# Designing a minibinder for an AMP-binding protein

The target is an AMP-binding protein from Pseudomonadota, possibly a single domain of it.

Target sequence: YPQASTIHGLFEAQVRRTPEAIAVECEGQRVSYAELNARASRVAHALIGLGVGPDARVGLCAERGVELVIGLLGILKAGGGYVPLDPSYPSERLAYMLEDSAPVAVLTQS

Starting binder: DGWEVTPIDYNDPESMRNFADAIGRFYRRRFGPEGEVAAYRALLANAEARYEAVRRRPDPNEAALRALRELIEYIREWLASQ

This is the structural model for those sequences.
Amino acid sequence: YPQASTIHGLFEAQVRRTPEAIAVECEGQRVSYAELNARASRVAHALIGLGVGPDARVGLCAERGVELVIGLLGILKAGGGYVPLDPSYPSERLAYMLEDSAPVAVLTQS
Amino acid sequence: DGWEVTPIDYNDPESMRNFADAIGRFYRRRFGPEGEVAAYRALLANAEARYEAVRRRPDPNEAALRALRELIEYIREWLASQ
Repeated sequence: YPQASTIHGLFEAQVRRTPEAIAVECEGQRVSYAELNARASRVAHALIGLGVGPDARVGLCAERGVELVIGLLGILKAGGGYVPLDPSYPSERLAYMLEDSAPVAVLTQS
Repeated sequence: DGWEVTPIDYNDPESMRNFADAIGRFYRRRFGPEGEVAAYRALLANAEARYEAVRRRPDPNEAALRALRELIEYIREWLASQ
């Protein structure tokens, strides 16, 4: 069993304790622990289905805000590490982050 | 759920193109055509840097070099058509 000391393990414990409490609020968007967990879990299942697991890095390309948190938690729940591909980065910075991390998949917001 | 997951196989030219196009689609959707161009320029810079890094290794992975070369040409042609 995963240890409760992982970031996503602590998050899941909080979902069980306070599912209706607001977990993320950004620029007027408010998302409960239950909703955040459900959305992040669906992302995690897709990544696991592609073979993402420990030591795999996944590029995360999403708008800042609630969606970024969903993607991040999804990657962590799958057991992978995230590589932020922030669209506001200068092109040189984006290139460097991709070179340094060598992700095995990229998660993009549709 | 509003997410697209694109695997990256560094030995497969088609996979590398799919990865580049996924990033391009996100940037276009969020920032319009100029964002898409910026994404492809960043991806080109990355592909060129990665090609050099792989080429300098003691036993270079030839499939990876081929895939990167094809990706570089693909992105260059895409950018030229803009």

Nothing here comes from an assay: every structure and every effect on binding is a model's prediction.

## The binder's strand and its flanking loops

Problem: Where does mutating the binder's isoleucine 8 to tyrosine land it relative to the starting design?

Solution: Far below it in predicted binding, so the start remains the working design. Ile8 sits in a loop against target Pro103, Val104 and Ala105, sharing a backbone hydrogen bond with Val104. With tyrosine, the model cannot place the binder reliably. The ring may be too bulky for this spot.

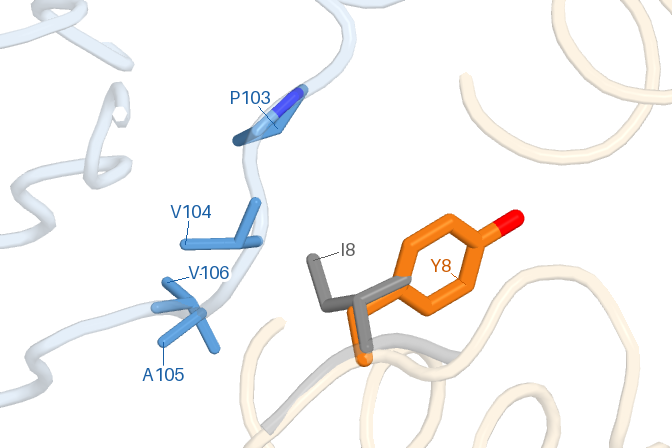
Isoleucine 8 to tyrosine, with the old side chain gray, the new one orange and target Pro103, Val104, Ala105 and Val106 blue. The close-ups each come from a single predicted structure, whose polar contacts are dashed; the description keeps to bonds found in a majority of the models.

Problem: Which way does binding move with glycine 2 to isoleucine and alanine 42 to asparagine?

Solution: The prediction stays about flat, and neither mutation is kept. In the binder's opening loop, Ile2 preserves the backbone bond to target Ser110. On its second helix, Asn42 touches target Ser91 but loses alanine's contact with Leu94. Elsewhere, a salt bridge to target Glu99 appears while one to Arg42 and some packing disappear, so gains and losses may cancel.

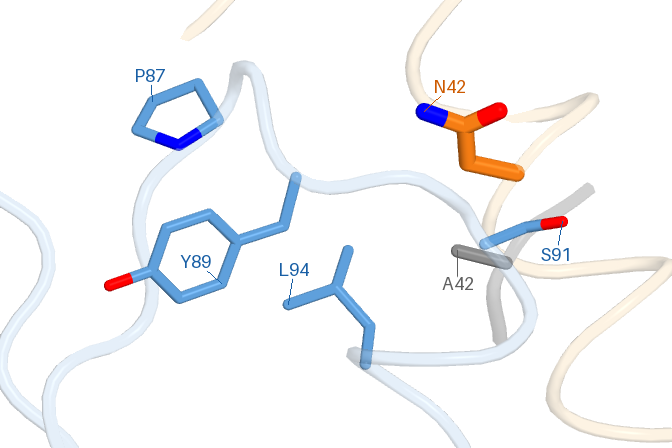
Alanine 42 to asparagine, with target Pro87, Tyr89, Ser91 and Leu94.

## The helices near target Pro87

Problem: How does a candidate with phenylalanine 26 to isoleucine and arginine 30 to glutamine stack up against the working design?

Solution: Behind it in modelled binding, so it is dropped. Both positions lie on the binder's first helix. Ile26 still meets target Cys61, Pro87 and Thr108 but no longer reaches Ala62 or Gln109 as the ring did. Neutral Gln30 touches target Glu63 without arginine's salt bridge. Either loss could contribute.

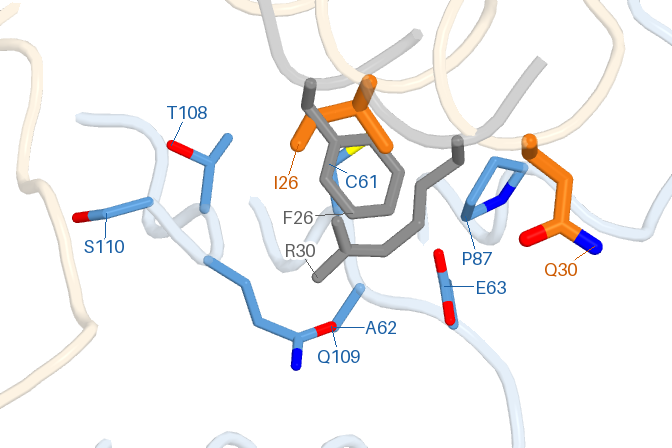
Phenylalanine 26 to isoleucine and arginine 30 to glutamine, with target Cys61, Ala62, Glu63, Pro87 and Gln109.

Problem: Where does alanine 38 to arginine land relative to the working design?

Solution: Far above it in predicted binding, and it becomes the working design. Ala38, on the binder's second helix, only grazes target Ser91, and Arg38 finds no lasting partner in this model. Binder Ile23 and Phe26 even lose touch with target Val106 and Thr108, respectively. The contacts do not explain the gain.

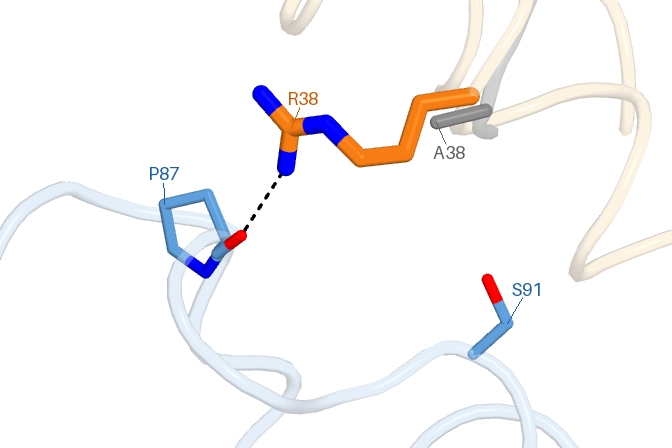
Alanine 38 to arginine, with target Pro87 and Ser91.

## The target's stretch from Arg93 to Val106

Problem: With Arg38 now in the binder, which way does binding move with isoleucine 8 to tyrosine?

Solution: Sharply downward, the model predicts, so isoleucine stays. Tyr8 holds the backbone bond to target Val104 but gives up the snug fit against Pro103, Val104 and Ala105. The binder's second helix also loses contacts at target Ala95 and Leu98. Backbone pairing alone seems insufficient here: the side chain has to fit too.

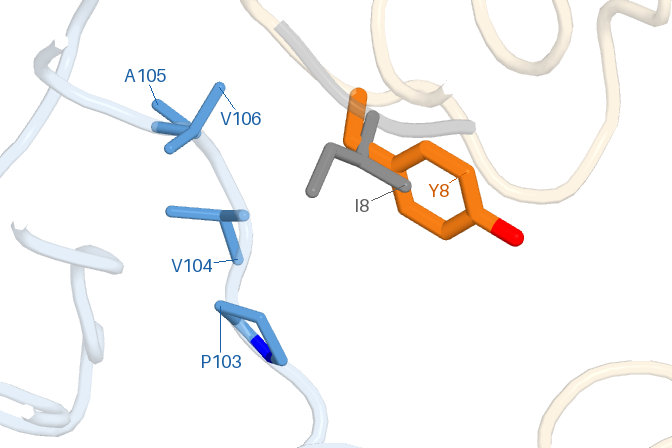
Isoleucine 8 to tyrosine, with target Pro103 through Val106.

Problem: How does the pairing of glycine 2 to tyrosine and arginine 50 to glutamate stack up?

Solution: Far behind the working design in predicted binding, and it is discarded. Binder Tyr2 retains the backbone bond to target Ser110. On the binder's second helix, Arg50 hydrogen-bonds to the backbone of target Leu98 and rests against Glu99. Glutamate trades these for a salt bridge to target Arg93 and contact with Ala95, but puts a negative charge near Glu99. That repulsion is a plausible cost, though the tyrosine may share the blame.

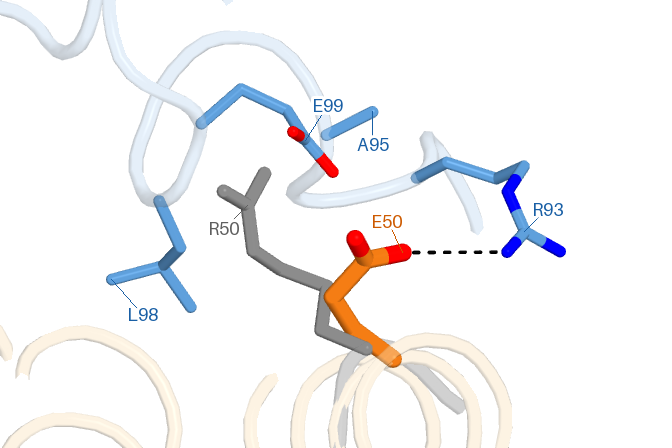
Arginine 50 to glutamate, with the old binder laid onto the new pose beside target Arg93, Ala95, Leu98 and Glu99.

Problem: Where does a candidate with isoleucine 8 to leucine, alanine 22 to valine and asparagine 46 to threonine land?

Solution: Far below the working design in computed binding, so none is kept. The binder's Leu8 retains isoleucine's partners and adds target Val106, Val22 on the first helix settles against target Thr108, and Thr46 on the second still touches target Ala95 and Leu98. The first helix does lose contacts with target Gln109 and Ser110, but salt bridges to Asp100 appear elsewhere. The contacts give no clear reason for so large a drop.

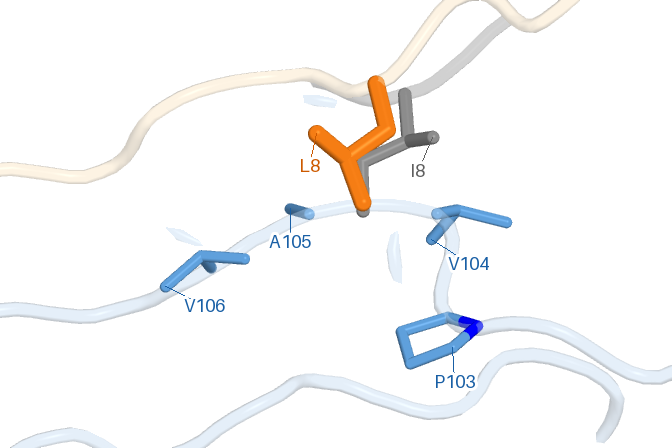
Isoleucine 8 to leucine, with target Pro103 through Val106.

## The first helix and its neighbours

Problem: Which way does binding move with tyrosine 27 to leucine?

Solution: Steeply downward in the prediction, and the working design stands. Tyr27, on the binder's first helix, spans target Cys61 and Pro87, whereas leucine touches only Pro87. Binder Arg50 also loses its bond to target Leu98. Since leucine is hydrophobic too, this lone mutation suggests that the site favors the reach and flat face of a ring.

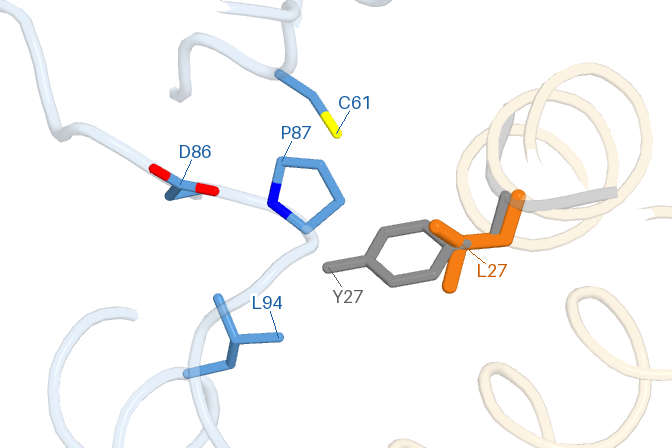
Tyrosine 27 to leucine, with target Cys61, Asp86, Pro87 and Leu94.

Problem: How do proline 7 to phenylalanine, phenylalanine 26 to leucine and alanine 49 to histidine stack up together?

Solution: Far behind the working design in modelled binding, so all are dropped. Phe7 on the binder's strand gains packing with target Leu50 and Ala105, and His49 on its second helix hydrogen-bonds to target Glu99. Binder Leu26, however, keeps target Cys61 while losing Ala62 and Gln109. This echoes isoleucine at the same position and points to the missing ring, although neither candidate isolates it.

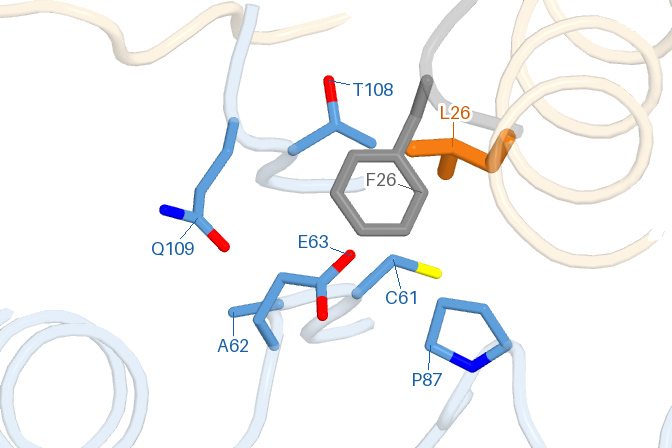
Phenylalanine 26 to leucine, with target Cys61, Ala62, Pro87 and Gln109.

Problem: Where does a candidate with phenylalanine 19 to alanine, tyrosine 27 to phenylalanine and alanine 45 to leucine land?

Solution: Above the working design in predicted binding, and all three mutations carry forward. Binder Phe27 keeps the ring, sheds the hydroxyl and lies against target Leu85, Asp86, Pro87 and Leu94, a largely nonpolar patch. Leu45 on the binder's second helix reaches target Glu92 and Ala95, where alanine had no stable contact. These gains may outweigh shrinking position 19 on the first helix, which loses target Leu98 and now just brushes Val106.

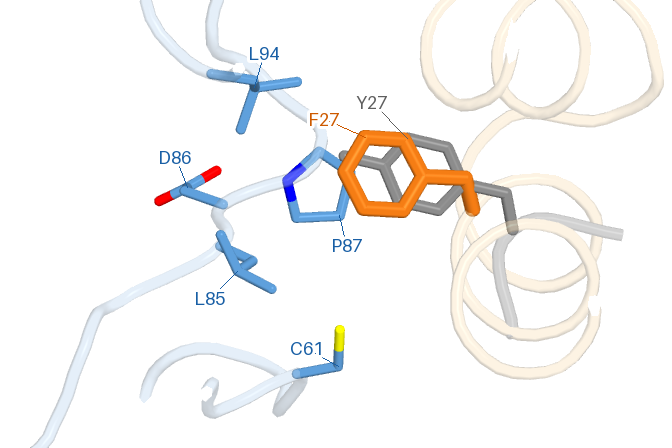
Tyrosine 27 to phenylalanine, with target Cys61, Leu85, Asp86, Pro87 and Leu94.

Problem: Which way does binding move with phenylalanine 27 to valine and arginine 29 to asparagine?

Solution: Downward, by the model's estimate, so neither is kept. The small valine retains only target Pro87 from the ring's patch. Binder Arg29 hydrogen-bonds to the backbone of target Gln109 and leans on Ser110, while the shorter asparagine holds neither. Both mutations appear to cost the first helix reach.

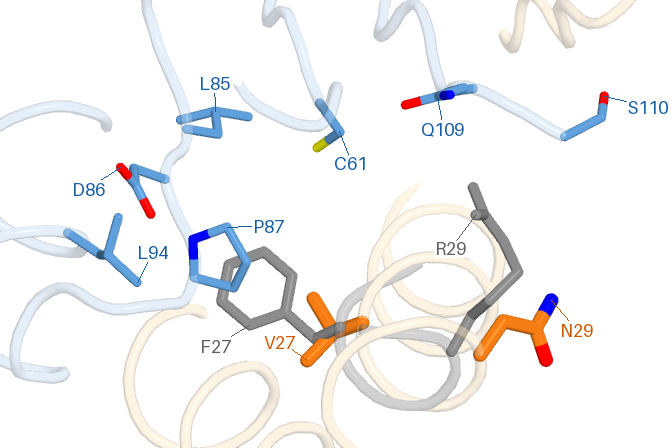
Phenylalanine 27 to valine and arginine 29 to asparagine, with target Leu85, Pro87, Leu94, Gln109 and Ser110.

Problem: How does a candidate with tyrosine 10 to lysine and arginine 30 to tyrosine stack up?

Solution: Behind the working design in predicted binding, and it is set aside. In the loop after the binder's strand, Tyr10 rests on target Pro103 and hydrogen-bonds to its backbone. Flexible lysine does neither. Binder Tyr30 keeps arginine's contact with target Glu63 but loses Pro87, so either mutation could be responsible.

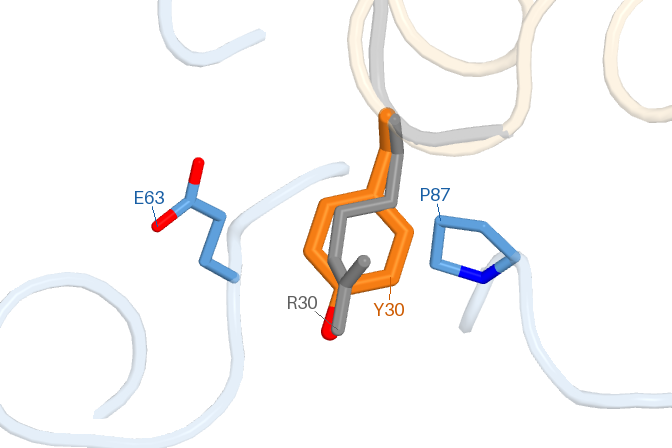
Arginine 30 to tyrosine, with target Glu63 and Pro87.

Problem: Where do threonine 6 to tyrosine, isoleucine 23 to histidine and arginine 50 to isoleucine land the binder?

Solution: Far below the working design in computed binding, so nothing changes. Beforehand, binder Thr6 pairs its backbone with target Val106, binder Ile23 nestles among target Cys61, Leu85 and Val106, and binder Arg50 touches target Ala102. The candidate yields no trustworthy bound structure to compare. A polar histidine in that greasy cluster is one possible cause.

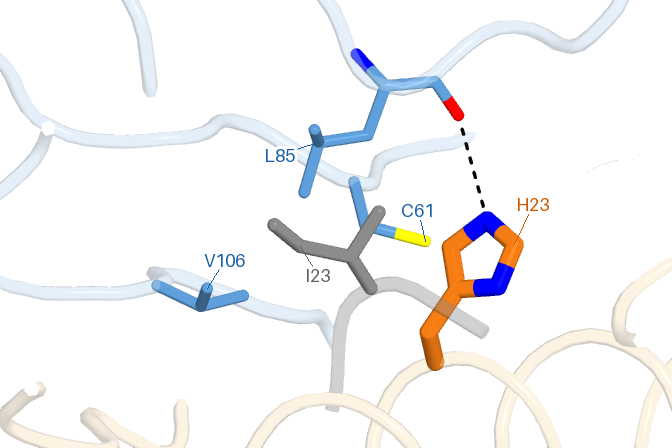
Isoleucine 23 to histidine, with target Cys61, Leu85 and Val106.

Problem: Which way does binding move with threonine 6 to asparagine, phenylalanine 27 to isoleucine and alanine 42 to proline?

Solution: A long way downward in the prediction, and the candidate is dropped. Binder Asn6 preserves the backbone bond to target Val106, and binder Pro42 still meets target Ser91 and Leu94. Isoleucine at 27, like leucine and valine, reaches only target Pro87. Losing the ring probably hurts, and proline, which lacks a backbone hydrogen-bond donor, may also strain the second helix.

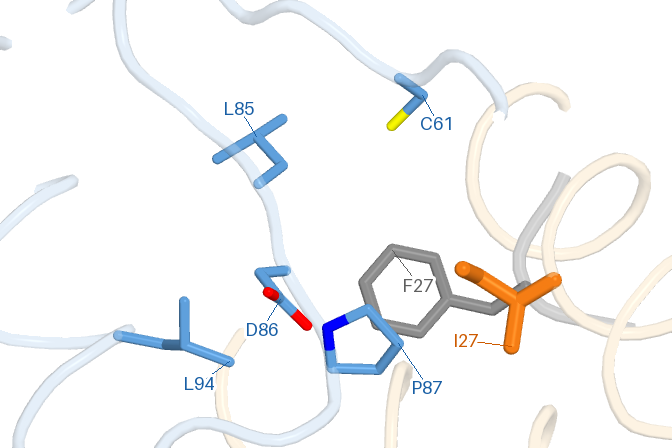
Phenylalanine 27 to isoleucine, with target Leu85, Asp86, Pro87 and Leu94.

Problem: How do alanine 22 to tyrosine, phenylalanine 26 to isoleucine and alanine 42 to leucine stack up together?

Solution: Far behind in modelled binding, leaving the working design in place. The candidate removes a ring that touches target Cys61, Ala62, Glu63, Pro87 and Gln109. It also enlarges two small binder residues, one near target Thr108 and one against Ser91 and Leu94. Lost packing and crowding are both plausible, but the predicted complex is too uncertain to tell.

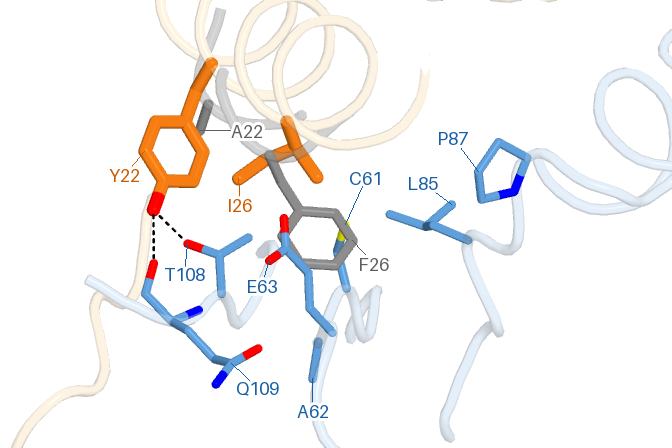
Phenylalanine 26 to isoleucine and alanine 22 to tyrosine, with target Cys61, Ala62, Pro87, Thr108 and Gln109.

## Polar contacts on the helices and strand

Problem: Where does a candidate with arginine 30 to glutamine and asparagine 46 to alanine land?

Solution: Above the working design in predicted binding, and it takes over that role. Binder Gln30 stays against target Glu63 and Pro87 and adds a hydrogen bond to Glu63. Binder Ala46 gives up a bond to the backbone of target Glu99 but still touches Ala95 and Leu98, nonpolar neighbours that may suit a methyl group. Neither mutation can take sole credit. Gln30 also appeared in an earlier setback, which may have owed more to losing binder Phe26.

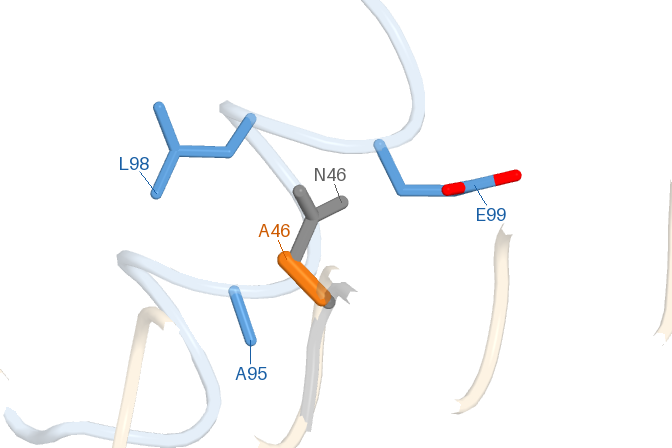
Asparagine 46 to alanine, with target Ala95, Leu98 and Glu99.

Problem: Which way does binding move with aspartate 1 to glutamine, glutamine 30 to arginine and proline 58 to arginine?

Solution: Hardly anywhere, the model predicts, so the working design stays. The binder's first residue loses its salt bridge to target Arg42, and its Arg30 keeps the packing but not the hydrogen bond with target Glu63. Loop position 58 has no lasting target contact either way. Neither polar link looks essential, unless the mutations offset one another.

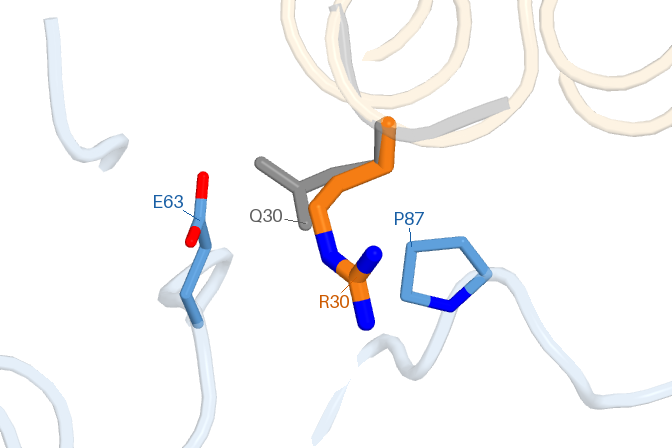
Glutamine 30 to arginine, with target Glu63 and Pro87.

Problem: How does glutamate 4 to leucine stack up against the working design?

Solution: Roughly level in predicted binding, and glutamate is retained. On the binder's strand, Leu4 keeps the backbone-to-backbone bond with target Thr108 while losing glutamate's other hydrogen bonding to that residue. The main chain seems to do the important work here.

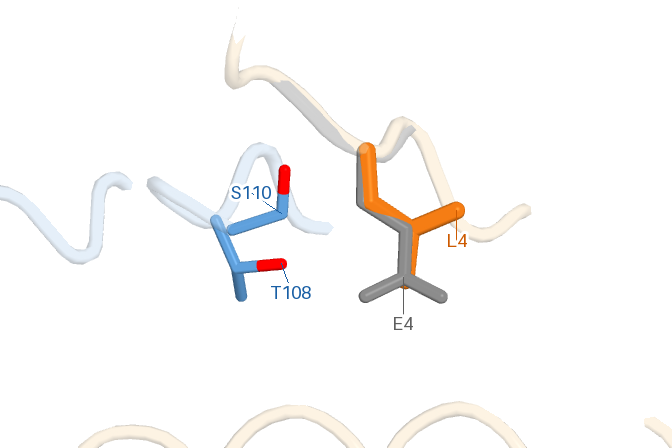
Glutamate 4 to leucine, with target Thr108 and Ser110.

## The whole interface

The best design combines phenylalanine 19 to alanine, tyrosine 27 to phenylalanine, arginine 30 to glutamine, alanine 38 to arginine, alanine 45 to leucine and asparagine 46 to alanine. It is predicted to bind far better than the start, and its interface is modelled with confidence.

Final binder: DGWEVTPIDYNDPESMRNAADAIGRFFRRQFGPEGEVRAYRALLLAAEARYEAVRRRPDPNEAALRALRELIEYIREWLASQ

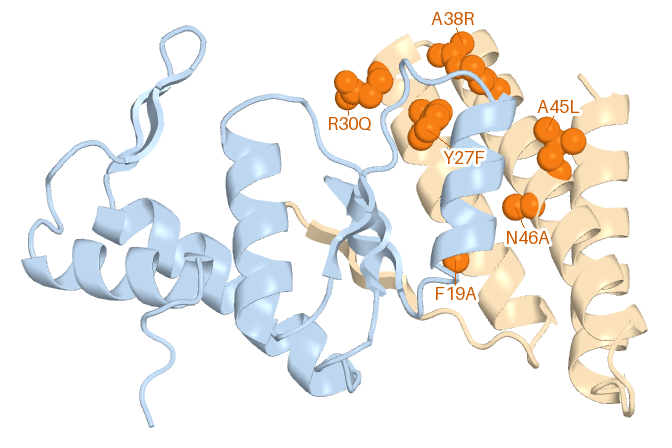
The final complex, with the target pale blue, the binder pale orange and side chains that differ from the start as orange spheres.

## What this target wants from a binder

The predictions favor a strand and flanking loops whose backbone pairs with target Val104, Val106, Thr108 and Ser110. Binder Trp3 sits among target Val43, Leu60, Ile70 and Leu107, and binder Val5 covers target Leu47 and Leu50, though neither is varied here. Position 4 accepts glutamate or leucine. Position 8 does best with isoleucine, and tyrosine at 10 appears worth keeping against target Pro103.

On the binder's first helix, the predictions favor phenylalanines at 26 and 27, around target Cys61 and Pro87, with hydrophobic isoleucine at 23 beside them. Long polar side chains at 29 and 30 reach target Gln109 and Glu63, respectively.

On the second helix, the favored combination is alanine at 42 and 46, leucine at 45 and arginine at 38 and 50. Binder Arg38 is the only gain traced to a single mutation. In the final model it hydrogen-bonds to the backbone of target Pro87 and lies against Pro90 and Ser91, although these contacts are not established when it is first introduced.

The predictions argue most directly against tyrosine at binder position 8 and an aliphatic replacement for the ring at 27. With less certainty, because other mutations come along, they also disfavor removing the ring at 26, putting proline at 42 and placing a negative charge at 50, next to target Glu99.